# Reading a Nanobody Interface Through Its Mutations

The target is a bacterial PEP-CTERM/exosortase system-associated acyltransferase.

Target sequence: MLSVSNTMISKSIENNVKLIDAYNYWFDVVPVDTIKLLEEAYRLRYQVYCKENNFETPDAFPDDCETDEFDTRSVHSLLFDRLSRSFVGTVRIILPQRYTPGRSFPIQNICSHPLLADRKLGCTQAAAEISRFAISKEYRRKAEDYRITGASSSYLHERLPVSKELIMPCITLGLIKAIMQMSVEHGITELFAVMEPALLRLLSRFSIYFRPIGPLVDYHGMRQPCYSNIETLMDRVRKERIDVWEVITDEGRLLKRQERAVHFCT

Starting nanobody, numbered sequentially along the chain: EVKLVESGGGLVQPGGSLRLSCAASGSTSDIYFMGWYRQTPGKQRDLVADISRYGNKNYGDSVKGRFTISRDNTKNTVYLQMNSLKPEDTAVYYCYGSTLETDKYWGQGTQVTVSS

Predicted structure:
């Protein structure tokens, strides 16, 4: 029986490929800074939330763009698959309201915690809520198929074995990198989210930990209100999973920009 | 229509350094990736390095740690700082630009020769 031996050979080849090198070969974070890119993010959200997961009805969005009231004060990123030249995922962060200090974030309507108190006036300028963390099953499948059948003239493609087992991890980490990139650019140090427990478990395998700050809520399925301080999160990832840290911090370069941009309220 | 013009190639001794430049002109607003490939006779072009509009970098294994790519978006120019050069780095170096779609643009190439 040769399947065990072939599997060991395949895993040995995959184990010789550094995660950062595979990620950089396959993916790029694209900040959404044009109307055309914003429409791409909205169409990807429509694909995920309306067509694949039935979280929203398709009839609510006749132009095939899933949007909501928070988009006007959010920043967005897309994850680009360099090989298939398509977008496979998107994520946004909702920024704090600067001029109306009332409720800035959807999480405040479903969770009570001292970290979410309106009185964190100076500190709420450094907080954001992650939402619309979306990976299309259909587009991911296309990206995987392209790696099997696509031609490449790149020398790196010949040296880097195709590894399906790395594609989903890299997509997830690419979206986390997007969150870090947007956070540094906007002076964000505190992240809130209302995550599916399955996503929390996936992130924990990468040593990316968000702390629960309330009970599970029924919010389009069971969801966990959670929080992380970016510095603490990154220190732990660096200690426990240096390979993941290299991807999500761009080998530390993002943290250097964050240190210069951040002003803490005390 | 995009035009890419390389400069900075030449002859250098092993262990030496060179800095390549590539300026893009024309309809450059859609160029997302810029970078460098190299080619030795009888071989395919190999990625040396590229950089996105937002500074995300990708390096070939044989040059990582020795080469540094950078980009000035106001000048539409990409730079390759090549340190600790080896005879194996001898090649024609092509400037490269790409959109997020399928469009790709190539410069004419500049020779880099590493020889004692």
């Amino acid at each position: 029986m040769l399947s065990v031996s072939n599997t060991m050979i395949s895993k040995s080849i995959e184990n010789n490929v550094k995660l950062i090198d595979a990620y950089n070969y396959w993916f790029d974070v694209v900040p959404v800074d044009t109307i055309k890119l914003l429409e791409e993010a909205y169409r990807l959200r429509y694909q995920v939330y309306c067509k694949e997961n039935n979280f929203e009805t398709p009839d609510a969005f006749p132009d095939d763009c899933e949007t909501d009231e928070f988009d006007t004060r959010s920043v967005h990123s897309l994850l680009f698959d360099r090989l298939s030249r398509s977008f496979v995922g998107t994520v946004r962060i909702i920024l704090p309201q600067r001029y109306t200090p009332g409720r800035s974030f959807p999480i405040q309507n479903i969770c009570s915690h001292p970290l979410l108190a309106d009185r964190k006036l100076g500190c709420t300028q450094a907080a954001a809520e992650i939402s619309r963390f979306a990976i299309s099953k259909e587009y991911r499948r296309k990206a995987e198929d392209y790696r099997i059948t696509g031609a490449s003239s790149s020398y790196l493609h010949e040296r880097l074995p195709v590894s399906k087992e790395l594609i989903m991890p890299c997509i997830t980490l690419g979206l986390i990198k997007a969150i870090m990139q947007m956070s540094v650019e906007h002076g964000i140090t505190e992240l809130f989210a209302v995550m599916e427990p399955a996503l929390l478990r996936l992130l924990s395998r990468f040593s990316i930990y968000f702390r629960p700050i309330g009970p599970l809520v029924d919010y389009h399925g069971m969801r966990q209100p959670c929080y992380s301080n970016i510095e603490t999160l990154m220190d732990r990832v660096r200690k426990e999973r240096i390979d993941v840290w290299e991807v999500i911090t761009d080998e530390g370069r993002l943290l250097k920009r964050q240190e210069r941009a951040v002003h803490f309220c005390t | 229509e995009v035009k890419l013009v390389e400069s900075g190639g030449g002859l250098v001794q092993p262990g030496g350094s060179l800095r390549l430049s590539c300026a893009a002109s024309g309809s450059t607003s859609d160029i997302y990736f810029m970078g460098w490939y190299r080619q030795t006779p009888g071989k395919q072009r190999d990625l040396v390095a590229d950089i996105s509009r937002y500074g995300n970098k990708n390096y070939g294994d044989s040059v990582k740690g020795r080469f540094t790519i950078s980009r000035d978006n106001t000048k539409n120019t990409v730079y390759l700082q090549m340190n600790s050069l080896k005879p194996e780095d001898t090649a024609v170096y092509y400037c490269y630009g790409s959109t997020l779609e399928t469009d790709k643009y190539w410069g004419q190439g500049t020779q880099v020769t590493v020889s004692s």

Every structure and outcome here comes from computing and comparing predicted interfaces, and none is measured.

## CDR3 and the charged contacts

Problem: The binder's L100, in CDR3, rests against the target's V30 and F80. Is L100W expected to enhance affinity or reduce it?

Solution: It is expected to reduce it sharply. The candidate has no reliable placement on the target, so there are no new contacts to read. Tryptophan may simply be the wrong shape for this hydrophobic patch. The starting design remains the running best.

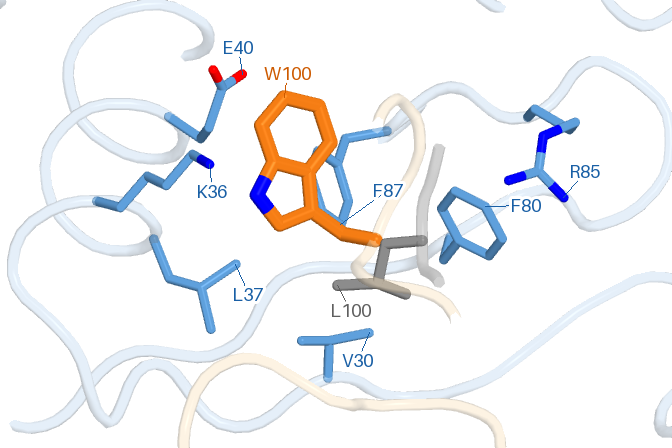
L100W near the target's V30, F80 and F87, with the old side chain gray, the new one orange and target residues blue. Here and below, any dashes link polar atoms that lie close in one sampled model; a bond that most other predictions lack is treated as absent in the text.

Problem: The binder's D50 forms a salt bridge with the target's R82. Its E101 forms another with the target's K36, and hydrogen-bonds through its backbone to R85. Is predicted binding gained or reduced with D50P and E101D together?

Solution: Reduced, and greatly, leaving the docking uncertain. Proline removes a charge and constrains the backbone, while aspartate has less reach than glutamate. Either could break a salt bridge, and we cannot divide the blame.

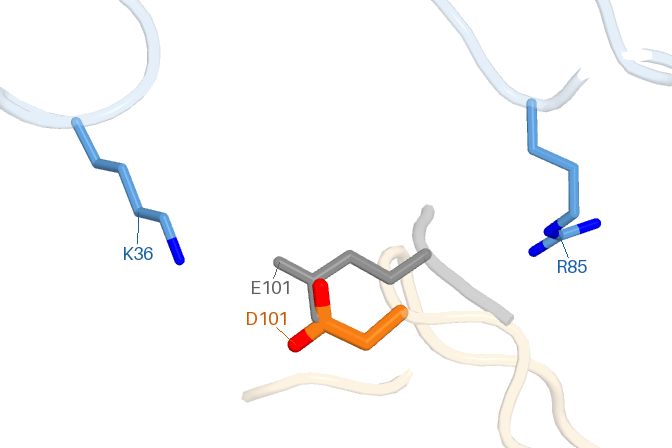
E101D laid onto the earlier design's pose, beside the target's K36 and R85.

Problem: The binder's S98, in CDR3, hydrogen-bonds to the target's R85. Does S98D make a better or a worse predicted binder?

Solution: A worse one, with no dependable pose in the prediction. An acid beside arginine sounds attractive, but a carboxylate is costly to strip of water and may lack the geometry here to repay that cost.

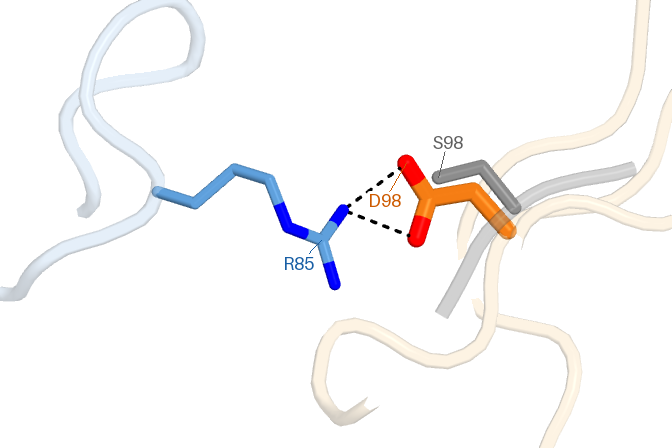
S98D beside the target's R85.

## CDR1 and CDR2 along the target's strand

Problem: The binder's Y32, in CDR1, hydrogen-bonds to the target's D28 and the backbone of V29, and lies against V30. Would you keep the Y32K candidate or drop it?

Solution: Drop it; predicted binding suffers badly, and no convincing complex emerges. Lysine could in principle pair with D28, but its flexible chain probably cannot replace a flat ring that both packs and holds a hydrogen-bonding group in place.

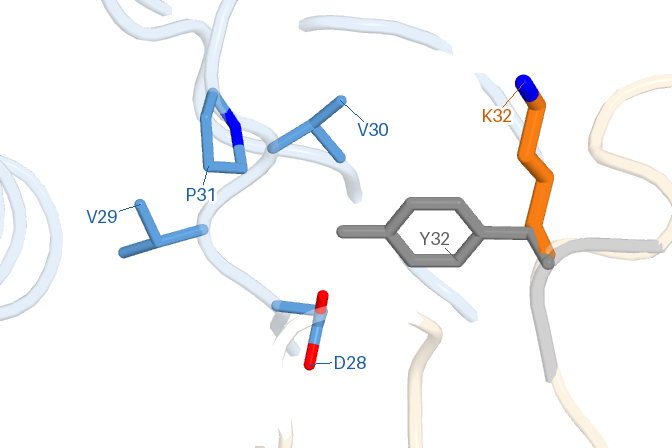
Y32K laid onto the earlier design's pose, with the target's D28, V29, V30 and P31.

Problem: The binder's Y54, in CDR2, leans on the target's P31 and hydrogen-bonds to D33. What's the verdict on Y54S?

Solution: Favourable: predicted binding improves. S54 exchanges those contacts for hydrogen bonds to the target's D28 and the backbone of V29. The shorter side chain may let the loop settle closer to the strand. Y54S is carried forward into the running best.

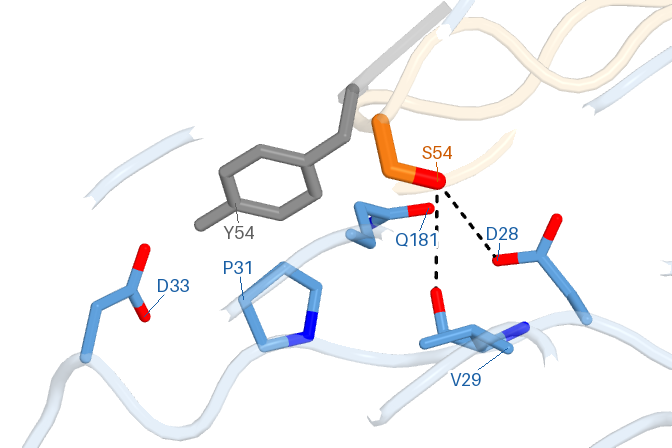
Y54S with the target's D28, V29, P31 and D33.

Problem: In this new running best, the binder's S52 also hydrogen-bonds to the target's D28. Should we expect S52Y to raise affinity or lower it?

Solution: We should expect a steep fall. The binder can no longer be positioned with confidence. Tyrosine retains a hydroxyl but carries it much farther out, so it probably overshoots D28 and crowds the interface.

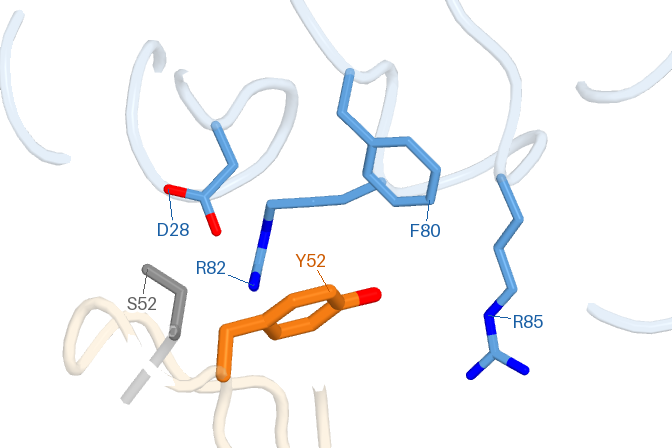
S52Y among the target's D28, F80, R82 and R85.

## CDR3 beside the target's F80 and R85

Problem: The binder's L100 sits against the target's V30 and F80, and isoleucine has the same size as leucine. Is modelled binding gained or reduced with L100I?

Solution: Heavily reduced, with no trustworthy pose predicted. Isoleucine branches closer to the backbone, which changes both its outline and the loop conformations it favours. Taken with L100W, this suggests that the site depends on leucine's shape as well as its hydrophobicity.

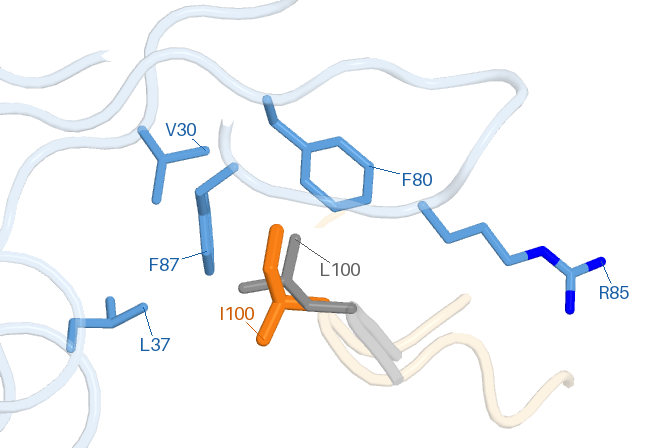
L100I with the target's V30, L37, F80 and F87.

Problem: The binder's S98 offers its hydroxyl to the target's R85. Would you judge S98Y a better or a worse binder in the prediction?

Solution: A far worse predicted binder. Y98 lies against R85, but the hydrogen bond is gone and the binder's K104 comes near that like-charged arginine. The binder's Y32 and N56 also lose their packing against the target's D28, and S54 loses its bond to the target's V29 backbone. Since aspartate fares poorly too, position 98 seems to suit a small, neutral side chain.

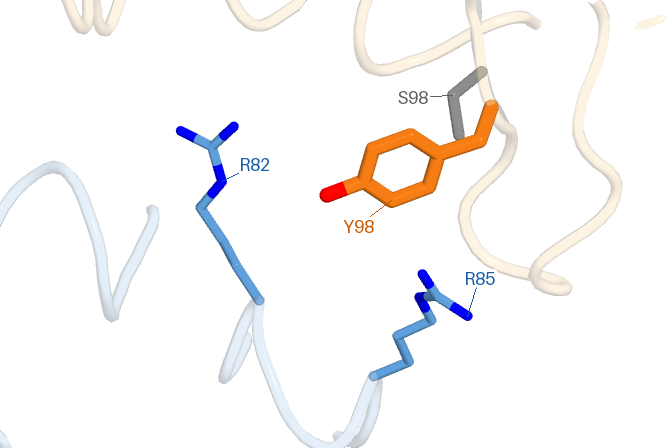
S98Y beside the target's R82 and R85.

## CDR2 at the target's helices

Problem: The binder's N58 only grazes the target's N24, Y25, R82 and L156. Would you keep N58W or drop it?

Solution: Drop it; computed binding weakens. W58 does settle against N24, Y25 and L156, and the binder's T102 gains contact with the target's R85. However, the binder loses hydrogen bonds from S54 to the target's D28 and from the E101 backbone to R85, along with a salt bridge from D61 to the target's R159. The large ring apparently buys local packing at the expense of polar contacts elsewhere.

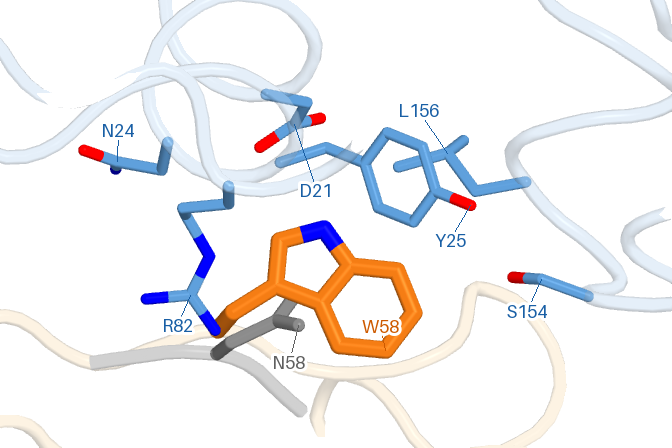
N58W with the target's N24, Y25, R82 and L156.

Problem: The binder's K57 just brushes the target's N24, next to the lightly engaged N58. In brief, what is the expected effect of K57L with N58S?

Solution: The pair is expected to diminish binding greatly. L57 makes only glancing contact with the target's N24 and R253, as S58 does with N24, Y25 and R82. Meanwhile the target's D28 loses packing from the binder's Y32 and its hydrogen bond with S54. Those distant losses may matter, but neither mutation can be singled out.

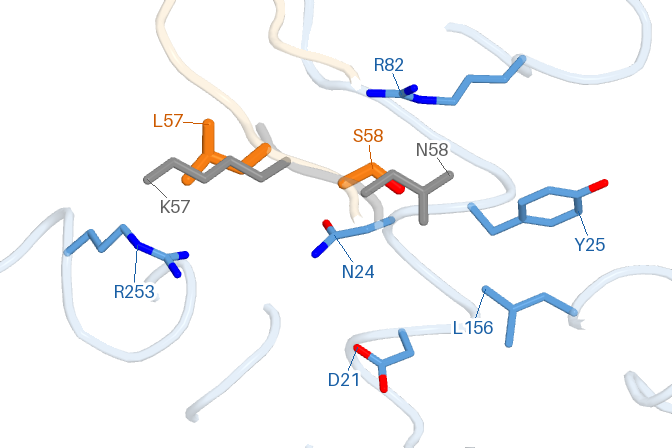
K57L and N58S near the target's N24, Y25, R82 and R253.

## The aromatic residues of CDR1

Problem: The binder's Y32 now lies against the target's D28 and V30, hydrogen-bonding to D28 and the V29 backbone. What's the verdict on Y32W?

Solution: Favourable, with stronger predicted binding. W32 keeps a hydrogen bond to D28 and the contact with V30, and extends onto the target's P31, although neither it nor the binder's S54 now bonds to V29. Unlike lysine, tryptophan preserves an aromatic face with a hydrogen-bond donor, and its broader ring probably covers this surface better. Y32W joins Y54S in the running best.

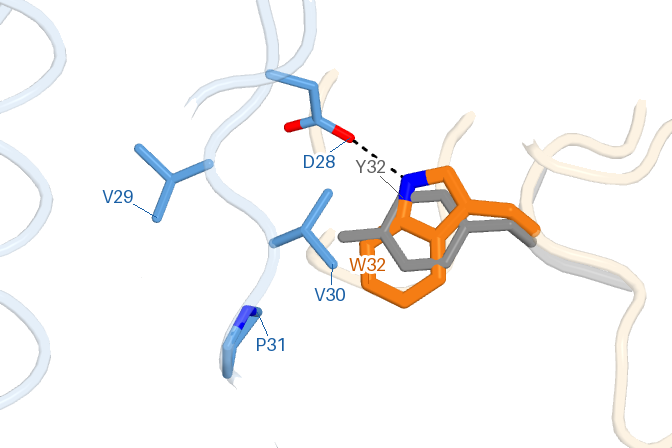
Y32W along the target's D28, V29, V30 and P31.

Problem: Next door, the binder's F33 nestles against the target's F80 and R82. Is F33Y expected to enhance affinity or reduce it?

Solution: It is expected to do neither to any real degree. Y33 gains a hydrogen bond to the target's D28 and stays against R82, but gives up the packing with F80. Gain and loss plausibly cancel, and the running best retains F33.

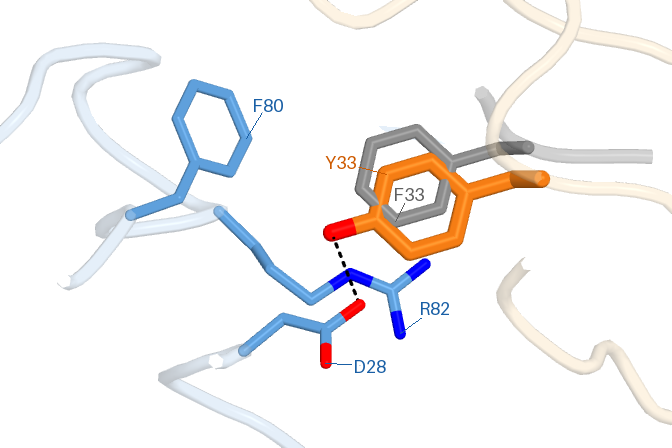
F33Y with the target's D28, F80 and R82.

## Polar positions in CDR2 and CDR3

Problem: In the current running best, the binder's N58 sits against the target's N24 and Y25 and hydrogen-bonds to their backbone. Is predicted binding gained or reduced with N58E?

Solution: Reduced by a wide margin, and the modelled pose is unreliable. Glutamate is longer and charged, and it lacks asparagine's ability to donate hydrogen bonds to backbone carbonyls. A need for a compact amide would also fit the tryptophan and serine candidates, though serine is never tested alone.

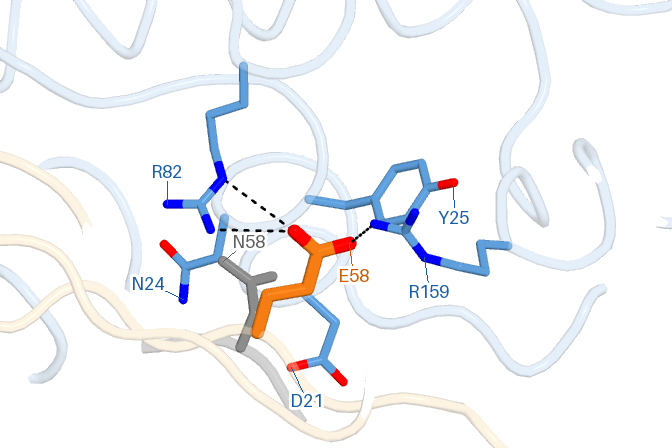
N58E among the target's D21, N24, Y25, R82 and R159.

Problem: The binder's K57 has only faint contact with the target's N24, as does its T102 with the target's R85. What, in short, is the expected effect of K57R with T102D?

Solution: They are expected to enhance binding. D102 lies against R85 and forms a salt bridge with it, while R57 rests on the target's R253 despite their like charges, as flat guanidinium groups sometimes can. The binder's N56 gains a hydrogen bond to the target's R82, and S54 switches its bond from the target's D28 to the V29 backbone. The salt bridge is a tempting explanation, but neither mutation is isolated. Both enter the running best.

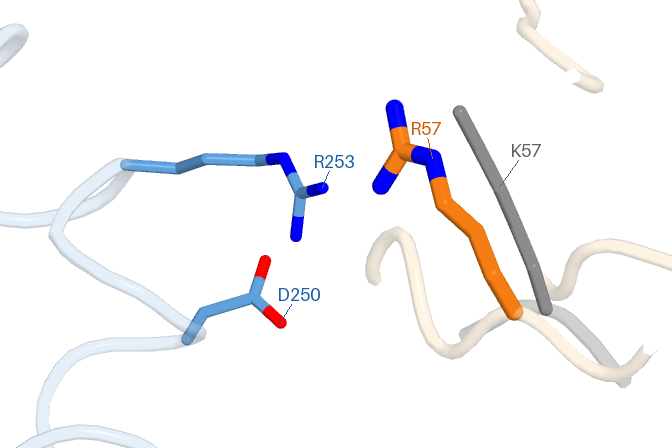
K57R beside the target's D250 and R253.

## The whole interface

The best design overall carries Y32W, Y54S, K57R and T102D. It is predicted to bind far better than the start, and its interface is modelled with confidence.

Final sequence: EVKLVESGGGLVQPGGSLRLSCAASGSTSDIWFMGWYRQTPGKQRDLVADISRSGNRNYGDSVKGRFTISRDNTKNTVYLQMNSLKPEDTAVYYCYGSTLEDDKYWGQGTQVTVSS

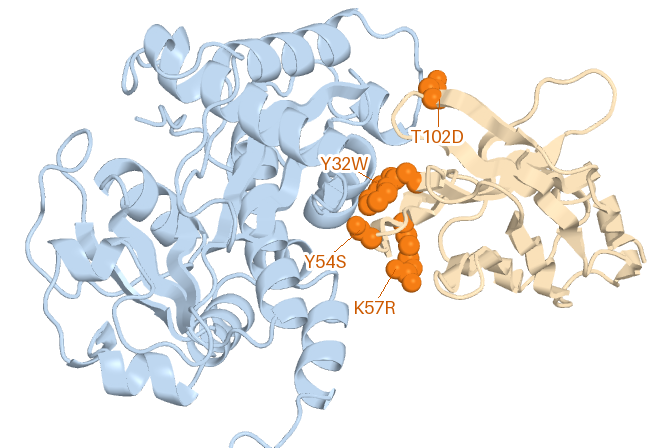
The whole final complex, with the target pale blue, the binder pale orange and the side chains that differ from the start as orange spheres.

What does this target want from a binder? Along its D28 to P31 stretch, the predictions favour an aromatic hydrogen-bond donor at binder position 32, with tryptophan the best tried, and small hydroxyl side chains at 52 and 54. Around the target's F80 they favour leucine at binder position 100 and accept either phenylalanine or tyrosine at 33. The binder's N56 and N58 supply amides for the target's backbone around N24.

The favoured design also pairs charges: the binder's D50, K64, E101 and D102 meet the target's R82, D21, K36 and R85, respectively. The support for D102 and R57 applies only to the two together.

The predictions argue against large rings at binder positions 52, 58, 98 and 100, against lysine at 32, and against even isoleucine at 100. They also disfavour D50P with E101D, and K57L with N58S. A nearby target arginine does not by itself justify an acid, since binder positions 58 and 98 both do better with their original compact, neutral side chains.